# A minibinder against uracil phosphoribosyltransferase

Target, uracil phosphoribosyltransferase: MRTRVIDHPLVAHKLTLLRERSTPSPVFRQLVDELVTLLAYEATRDVAVRDVAIDTPVASATGVKLATPRPIVVPILRAGLGMLEGMVKLLPTAEVGFLGMKRDEETLEAVTYANRLPDDLSGRQCYILDPMLATGHTLIDSINYLLERGARDVTCVCLLAAPEGLANVTEAVGGRAEVTIVVAAIDERLNDRGYIVPGLGDAGDRLYGVVD

Starting binder: HDDDDDDDELEEEFDEMFEYLIEEIEYYRKQDKPKLKRIIVELFQEILEEAEEQGLEELAERMRKFLDEFYKNQ

Structure prediction before any mutation:
């Protein structure tokens, strides 16, 4: 597993504005879209491409387009939906799936309540969207879901991560697949309530106007 | 653990999800982004089917009516 912290001054700047408690929800949402676009740019550095013959107004040339099979974008419900716009902007022809997971109360096994993914993910590049990598449990369940369906190239795009969650994901994945975490920052720790510190609060609340 | 509280929690989770999706559909409609709107509407329909399978019939009927009215007012 690899972790890539995107150390770019514009990423750091936008993240700082997201962290400020005074940033109102409409501005917060716009900043998330802008930040995700920058993170997705870095996260797709290895996206598969193909050569294509084109004609410019001046000459014939060889260009590049996204390869097939197309990558799959997988927002993790619910908060991952807030990252979808920025990702689709960069990968407008990507297949968009969804993954909603919860623990079964009796078995404690992960179950899906929303799933729009192919049954076979072999040879597909998968991009998971999940804004906050706190404990990592939901992300681990999501990664395992994709690996069980043949995915071996998984990139997770997060805004923030805690060191505890990164350690948990690293241990859970082991050497089973090429998993990359792309993140704007790794914060200090989780607090006793599972919040990332210093963090930015609850991403869902900040996106949709539960103001303080 | 109270079993009655479990039923209330399930319905509340679906209701919160539907509220979230309604906001997303309206956001993309206002921003004139029909592809993203369509993607969220498709997800809404999948969550609606799951709510029906879980026996949340009154919630599902309200959400089905929302979706019908939304299409009529496009």
């Amino acid at each position: 597993m690899r972790t890539r912290v995107i150390d770019h001054p514009l990423v750091a700047h936008k993240l700082t504005l997201l962290r400020e408690r005074s940033t109102p929800s409409p501005v917060f949402r716009q900043l998330v879209d802008e930040l995700v676009t920058l993170l997705a740019y870095e996260a797709t550095r290895d996206v598969a491409v193909r050569d294509v013959a084109i004609d410019t107004p001046v000459a014939s040339a060889t260009g590049v387009k996204l390869a097939t099979p197309r990558p799959i974008v997988v927002p993790i419900l619910r908060a991952g939906l807030g990252m979808l716009e920025g990702m689709v902007k960069l990968l407008p022809t990507a297949e968009v799936g969804f993954l909603g997971m919860k623990r079964d109360e009796e078995t404690l096994e992960a179950v899906t309540y929303a799933n729009r993914l192919p049954d076979d993910l072999s040879g597909r590049q998968c991009y998971i969207l999940d804004p906050m990598l706190a404990t990592g449990h939901t992300l681990i369940d999501s990664i395992n879901y994709l690996l069980e369906r043949g995915a071996r190239d998984v990139t997770c795009v997060c805004l923030l991560a805690a060191p505890e969650g990164l350690a948990n994901v690293t241990e859970a994945v082991g050497g089973r697949a090429e998993v990359t975490i792309v993140v704007a920052a790794i914060d200090e720790r989780l607090n006793d309530r599972g919040y990332i510190v210093p963090g930015l609060g609850d991403a869902g609340d900040r996106l949709y106007g539960v103001v303080d | 653990h109270d079993d009655d509280d479990d039923d209330d929690e399930l319905e509340e989770e679906f209701d919160e999800m539907f509220e979230y999706l309604i906001e997303e559909i309206e956001y993309y409609r206002k921003q004139d982004k029909p592809k993203l709107k369509r993607i969220i509407v498709e997800l809404f329909q999948e969550i609606l089917e799951e709510a029906e399978e879980q026996g949340l019939e009154e919630l599902a009927e309200r959400m089905r009516k929302f979706l019908d009215e939304f299409y009529k007012n496009q």

All structures and changes in binding described here come from computation, not measurement.

## Contacts with target R29, R78 and F98

Round 1 edits the binder from Y to N at position 28 and I to E at position 39. Y28 hydrogen-bonds to target R29 and packs against E85, while I39 rests on target V96 and F98. Introduced into the baseline, here the starting binder, the pair produces a large predicted loss in binding. N28 only grazes E85, and E39 gains a salt bridge to target R116 but lays its charge against V96 and F98. Either the lost ring or that mismatch could be responsible.

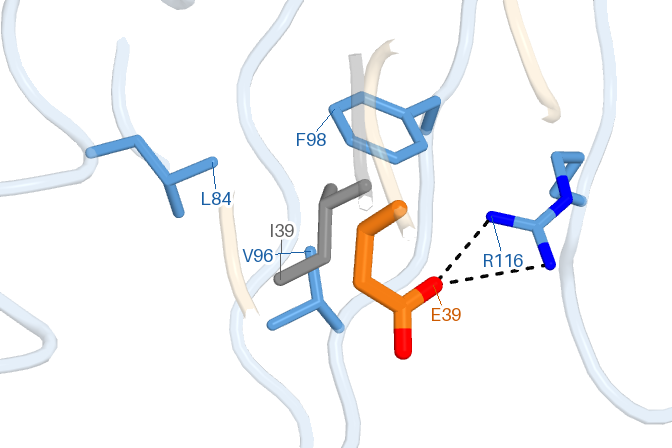
I to E at position 39 beside target V96, F98 and R116, with the old side chain gray, the new one orange and target residues blue. Here and below, any dashes link polar atoms that lie close in one sampled model; the discussion ignores those that don't recur across predictions.

Round 2 tries Y to V at position 20 and L to M at position 36. Y20 touches target R78, L81 and Y208 and hydrogen-bonds to the R78 backbone; L36 lies against target L84, E85 and V88. Compared with the baseline, the edits produce about equivalent predicted binding and are not kept. V20 still reaches R78 and Y208, and M36 keeps the leucine's partners, suggesting that the tyrosine's hydrogen bond is dispensable.

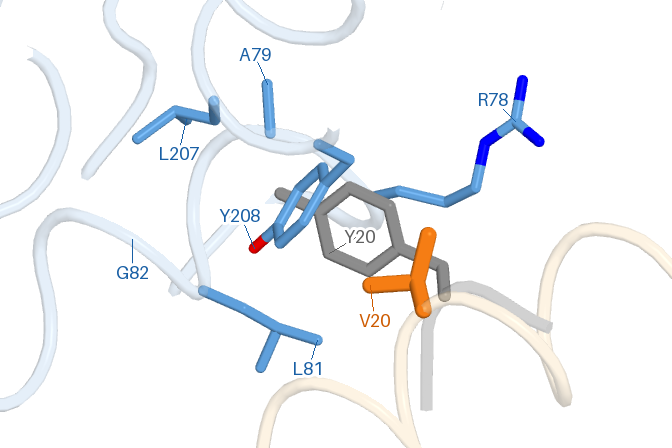
Y to V at position 20, near target R78, L81 and Y208.

Round 3 brings E to Q at position 24 and I to D at position 47. E24 forms a salt bridge with target R29 and both packs on and hydrogen-bonds to target Y208; I47 leans on target Y113. The variant's modelled grip loosens sharply. Neither new residue holds a steady contact, and the binder shifts position. Removing a paired charge and replacing a nonpolar contact with an acid may both contribute.

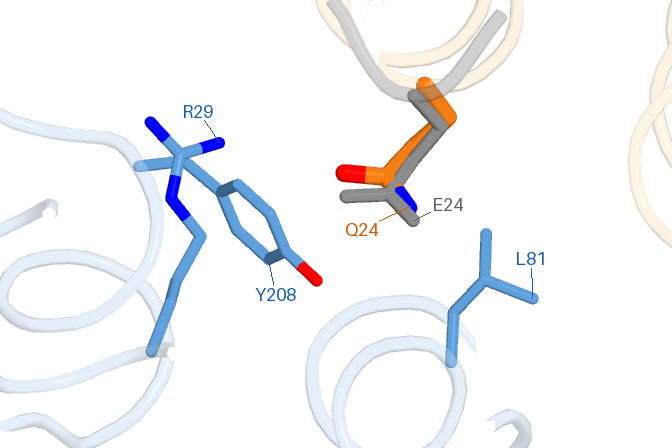
E to Q at position 24, near target R29, L81 and Y208.

Round 4 pairs Y to N at position 28 with E to A at position 46. Y28 spans target R29 and E85, whereas E46 only brushes target N115. Predicted affinity worsens greatly. A46 settles against target F98, but N28 hardly reaches R29. Both rounds with N28 fare poorly, which suggests that asparagine is too short to replace the tyrosine.

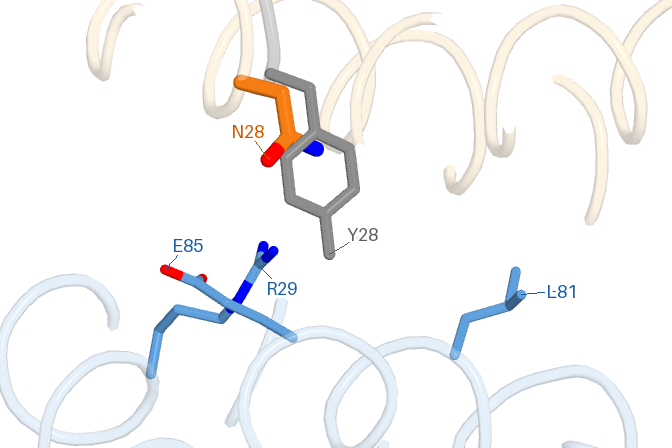
Y to N at position 28, near target R29, L81 and E85.

Round 5 makes Y to I at position 20 and A to I at position 51. Y20 lies among target R78, L81 and Y208, and A51 has no steady target contact. Introduced into the baseline, these edits produce a predicted gain in binding, and both are carried forward. I20 packs on R78 and Y208, as valine did, while I51 makes no lasting contact. The contacts do not explain the gain, and neither edit can be credited alone.

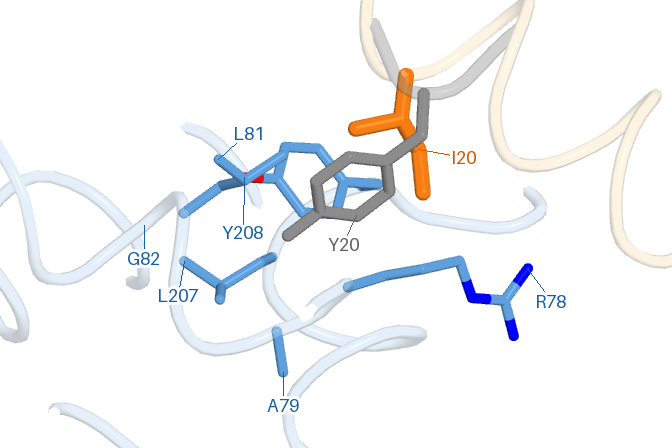
Y to I at position 20, near target R78, L81 and Y208.

## The surface around target L81

Round 6 tests Y to Q at position 27 and I to M at position 40. In the new baseline, Y27 packs on target R29 and hydrogen-bonds to E85; I40 skims target L81, L84 and F98. The pair produces looser predicted binding. M40 reaches L81, but Q27 loses hold of the target, and binder E24 stops packing on target Y208. The tyrosine ring may help organize this patch.

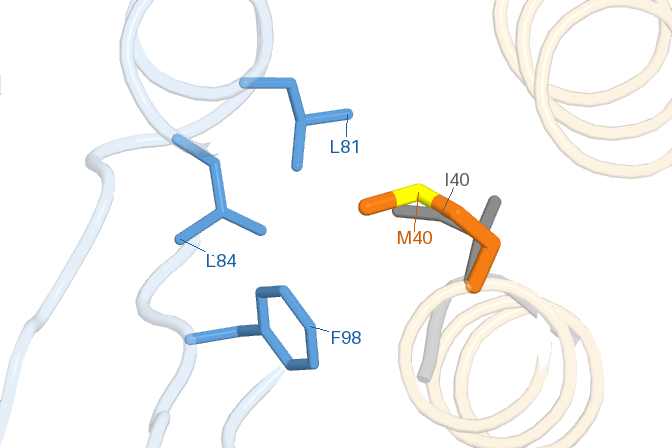
I to M at position 40, near target L81, L84 and F98.

Round 7 introduces E to K at position 24 and L to I at position 43. E24 engages target R29 and Y208, and L43 sits on target L77 and F98. The computed grip loosens. I43 retains both partners, while K24 packs on target L81 and Y208 without the glutamate's polar bonds. Binder Y27 and Y28 also let go of R29, so losing the acid probably unsettles its neighbors.

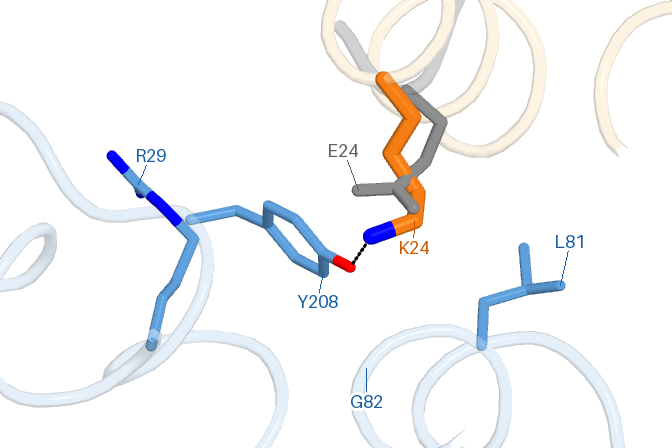
E to K at position 24, near target R29, L81 and Y208.

Round 8 combines E to F at position 24 with K to F at position 35. E24 pairs with target R29, and K35 hydrogen-bonds to the backbone of target P92. Affinity is predicted to worsen. F24 packs on target L81 and Y208, and F35 on target V88 and V96, but binder Y27 and Y28 again leave R29. The added nonpolar contact apparently fails to repay the lost polar bonds.

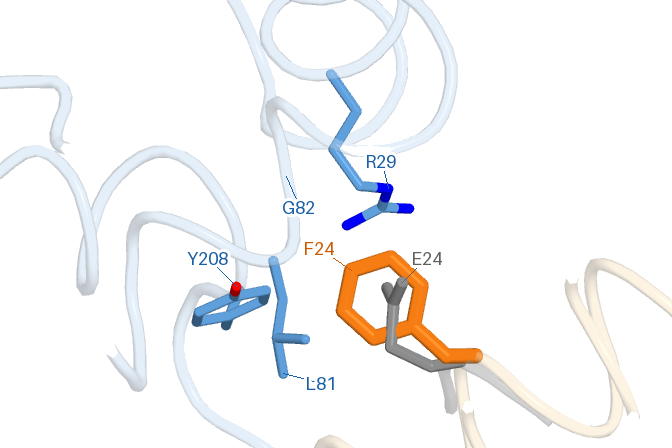
E to F at position 24, near target R29, L81 and Y208.

Round 9 applies E to G at position 42 and L to I at position 43. E42 scarcely meets target R116, and L43 contacts target L77 and F98. Introduced into the baseline, the edits produce no net change in predicted binding and are set aside. I43 keeps only F98, G42 stays marginal, and binder E46 forms a salt bridge with R116. This tolerance of I43 points to K24 as the likelier cause in round 7.

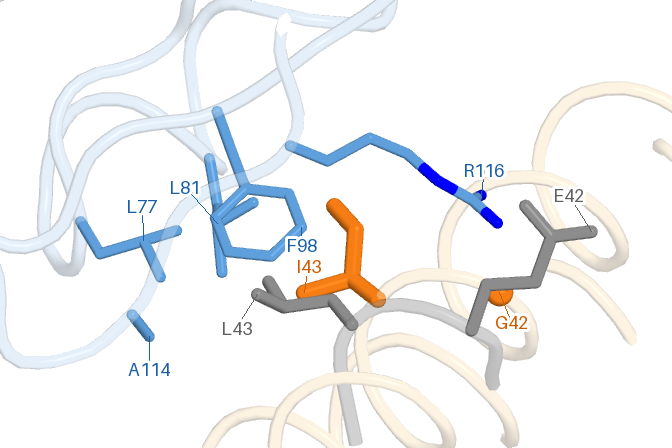
L to I at position 43 and E to G at position 42, near target L77, F98 and R116.

## The first helix and the start of the second

Round 10 makes M to I at position 17 and Y to H at position 28. M17 stretches across target L77, R78 and Y113; Y28 touches target R29 and E85. Compared with the baseline, this pair produces looser modelled binding. I17 no longer reaches L77, and H28 keeps E85 but loses the hydrogen bond to R29. Shorter reach at either position could account for the result.

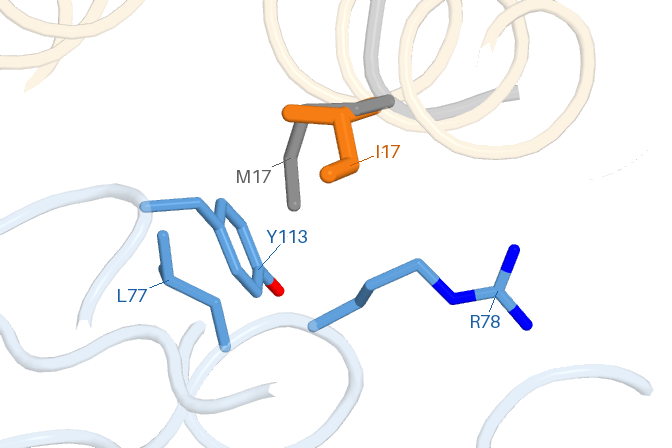
M to I at position 17, near target L77, R78 and Y113.

Round 11 tries F to V at position 14 and E to W at position 24. F14 rests on target Y113, and E24 links target R29 and Y208. The predicted grip loosens. V14 loses its contact, while W24 spreads over target R29, L81, G82 and Y208 and even hydrogen-bonds to Y208. Tryptophan cannot supply the salt bridge, however, and binder Y27 and Y28 again release R29. These losses may outweigh the broader packing.

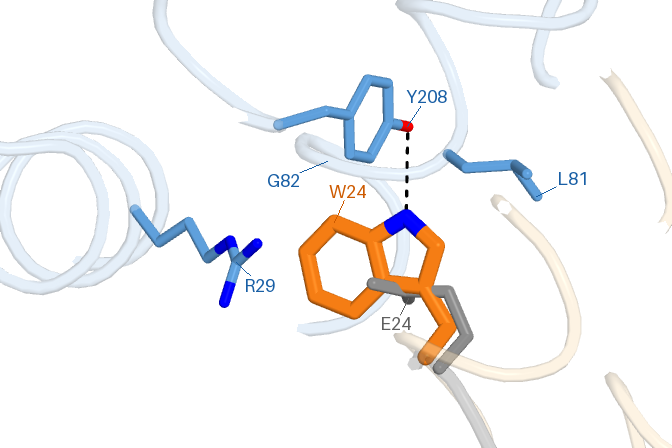
E to W at position 24, near target R29, L81, G82 and Y208.

Round 12 brings E to V at position 24 and L to M at position 36. E24 bonds to target R29 and Y208; L36 touches target L84, E85 and V88. Computed affinity worsens. M36 preserves those contacts, as in round 2, so suspicion falls on V24, which only packs on Y208. Binder E23 takes over the salt bridge to R29, yet binder Y27 and Y28 still lose that arginine.

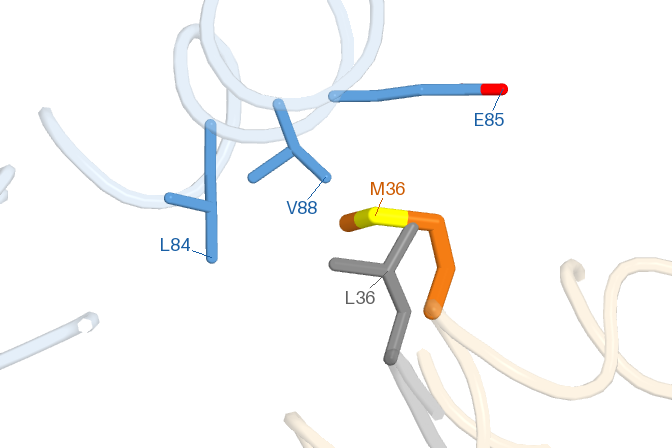
L to M at position 36, near target L84, E85 and V88.

Round 13 introduces E to K at position 42 and L to I at position 43. E42 lies at the fringe of target R116, and L43 packs on target L77 and F98. The edits produce no net change in modelled binding, so the baseline stands. I43 again keeps only F98. K42 puts a positive charge near R116, but binder E46 pairs with that arginine, perhaps offsetting the repulsion.

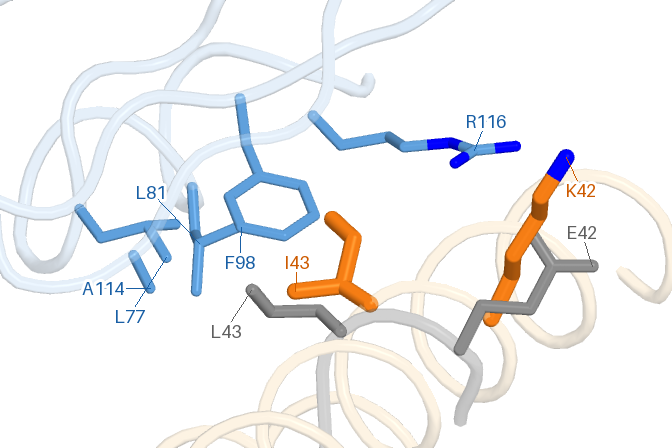
L to I at position 43 and E to K at position 42, near target L77, F98 and R116.

Round 14 tests D to V at position 6 and M to K at position 17. D6 has no steady target contact, while M17 covers target L77, R78 and Y113. Predicted binding is looser than the baseline's. V6 just brushes target L108. K17 hydrogen-bonds to target Y113 and the M101 backbone but abandons L77 and R78. As in round 10, the lost packing on L77 is a plausible cost.

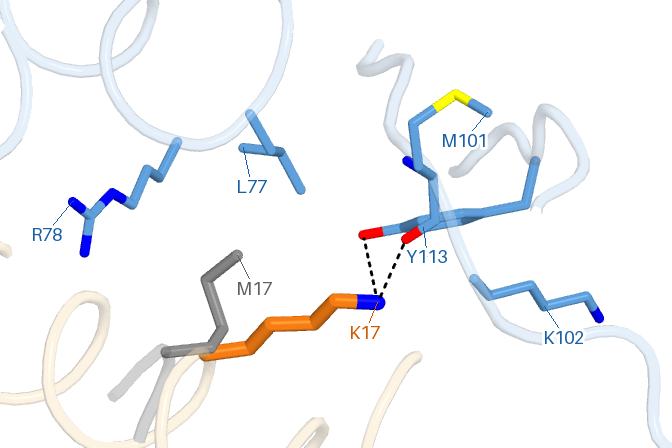
M to K at position 17, near target L77, R78, M101 and Y113.

## From target R116 to E85 and Y208

Round 15 makes I to P at position 39 and E to D at position 42. I39 lies on target V96 and F98, and E42 hardly touches target R116. The modelled grip neither tightens nor loosens, and the edits are not kept. P39 retains both partners and adds R116, with which D42 forms a salt bridge. Proline usually strains a helix, but unlike the earlier glutamate it keeps position 39 nonpolar, which may explain the tolerance.

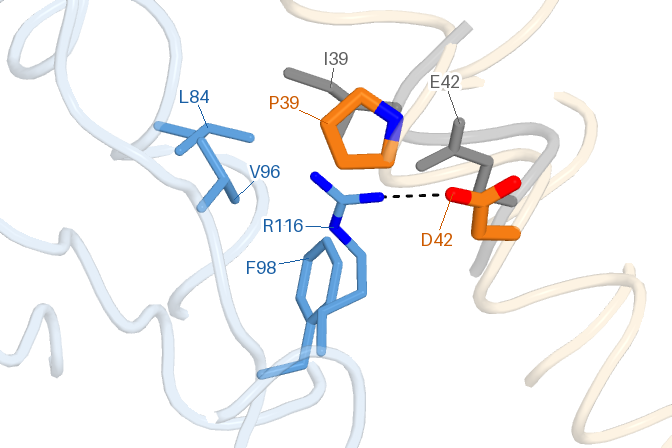
I to P at position 39 and E to D at position 42, near target V96, F98 and R116.

Round 16 applies K to R at position 35 and E to R at position 46. K35 hydrogen-bonds to the target's P92 backbone, and E46 grazes target N115 and R116. Predicted affinity is maintained, and the baseline is unchanged. R35 adds a bond to the target's A94 backbone but approaches the like charge of target R70, effects that may cancel. R46 remains peripheral.

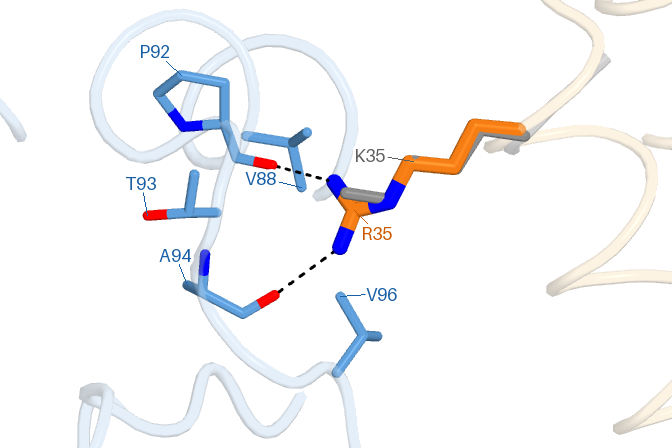
K to R at position 35, near target V88, P92 and A94.

Round 17 combines L to K at position 21 with K to R at position 33. L21 only skims target L81, while K33, in the loop between the helices, packs on target E85 and forms a salt bridge with it. Introduced into the baseline, the pair produces a large predicted loss in binding. No reliable bound arrangement emerges, so contacts offer no explanation. K to R conserves charge, making K21 the likelier suspect, perhaps through disturbed packing between the binder's helices.

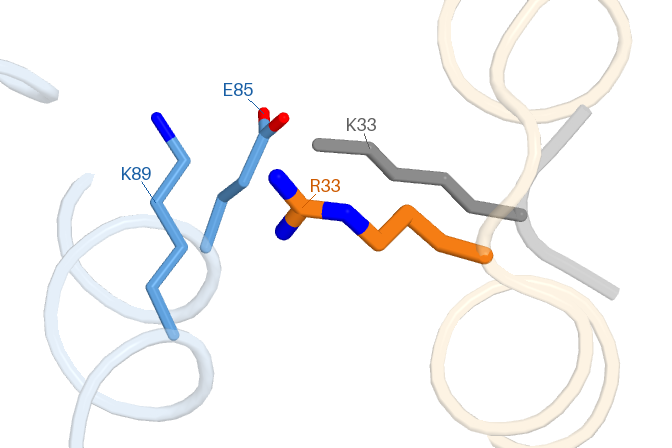
K to R at position 33, near target E85 and K89.

Round 18 tries E to F at position 23 and E to G at position 46. E23 barely reaches target Y208, and E46 brushes target N115 and R116. Compared with the baseline, the edits produce tighter predicted binding, and both are kept. F23 packs on Y208, G46 makes only glancing contact, and binder E50 gains a salt bridge to target K102. Aromatic packing added alongside an intact E24 is a plausible reason, though neither edit is tested alone.

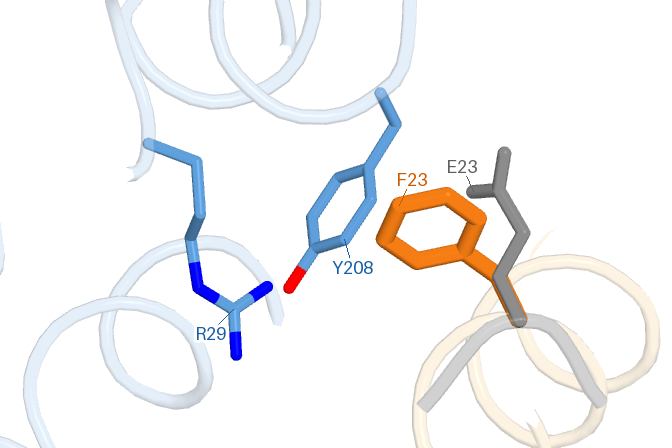
E to F at position 23, near target R29 and Y208.

## The whole interface

The best design comes from round 18 and is predicted to bind far better than the start, with a confidently modelled interface. It carries Y to I at position 20, E to F at position 23, E to G at position 46 and A to I at position 51.

Final binder: HDDDDDDDELEEEFDEMFEILIFEIEYYRKQDKPKLKRIIVELFQGILEEIEEQGLEELAERMRKFLDEFYKNQ

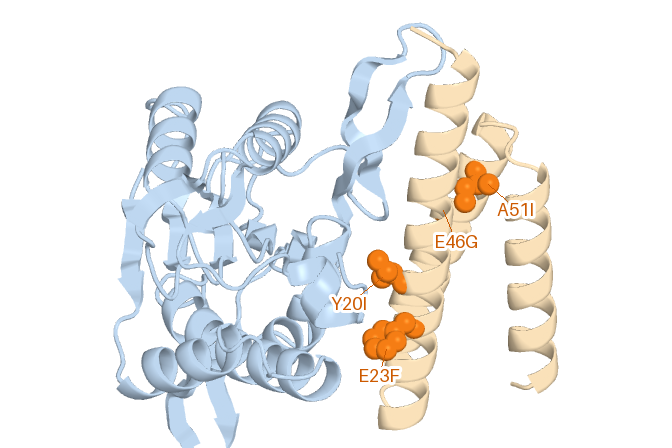
The final complex, with the target pale blue, the binder pale orange and side chains that differ from the start as orange spheres.

The predictions favor a polar cluster flanked by nonpolar packing, although paired edits make each assignment an inference. Binder position 24 needs glutamate to join target R29 and Y208; every variant replacing it fares worse, even with broader packing. Tyrosines at 27 and 28 and lysine at 33 complete the cluster around target R29 and E85.

Beside it, the favored binder has isoleucine at 20 and phenylalanine at 23 against target Y208, and methionine at 17 reaching target L77. Nonpolar side chains at 36, 39, 43 and 47 cover target L84, V88, V96, F98 and Y113, while positions 42 and 46 accept varied residues. The predictions argue against shortening the two tyrosines, removing the acid at 24, or placing charges at the nonpolar positions 17, 21, 39 and 47.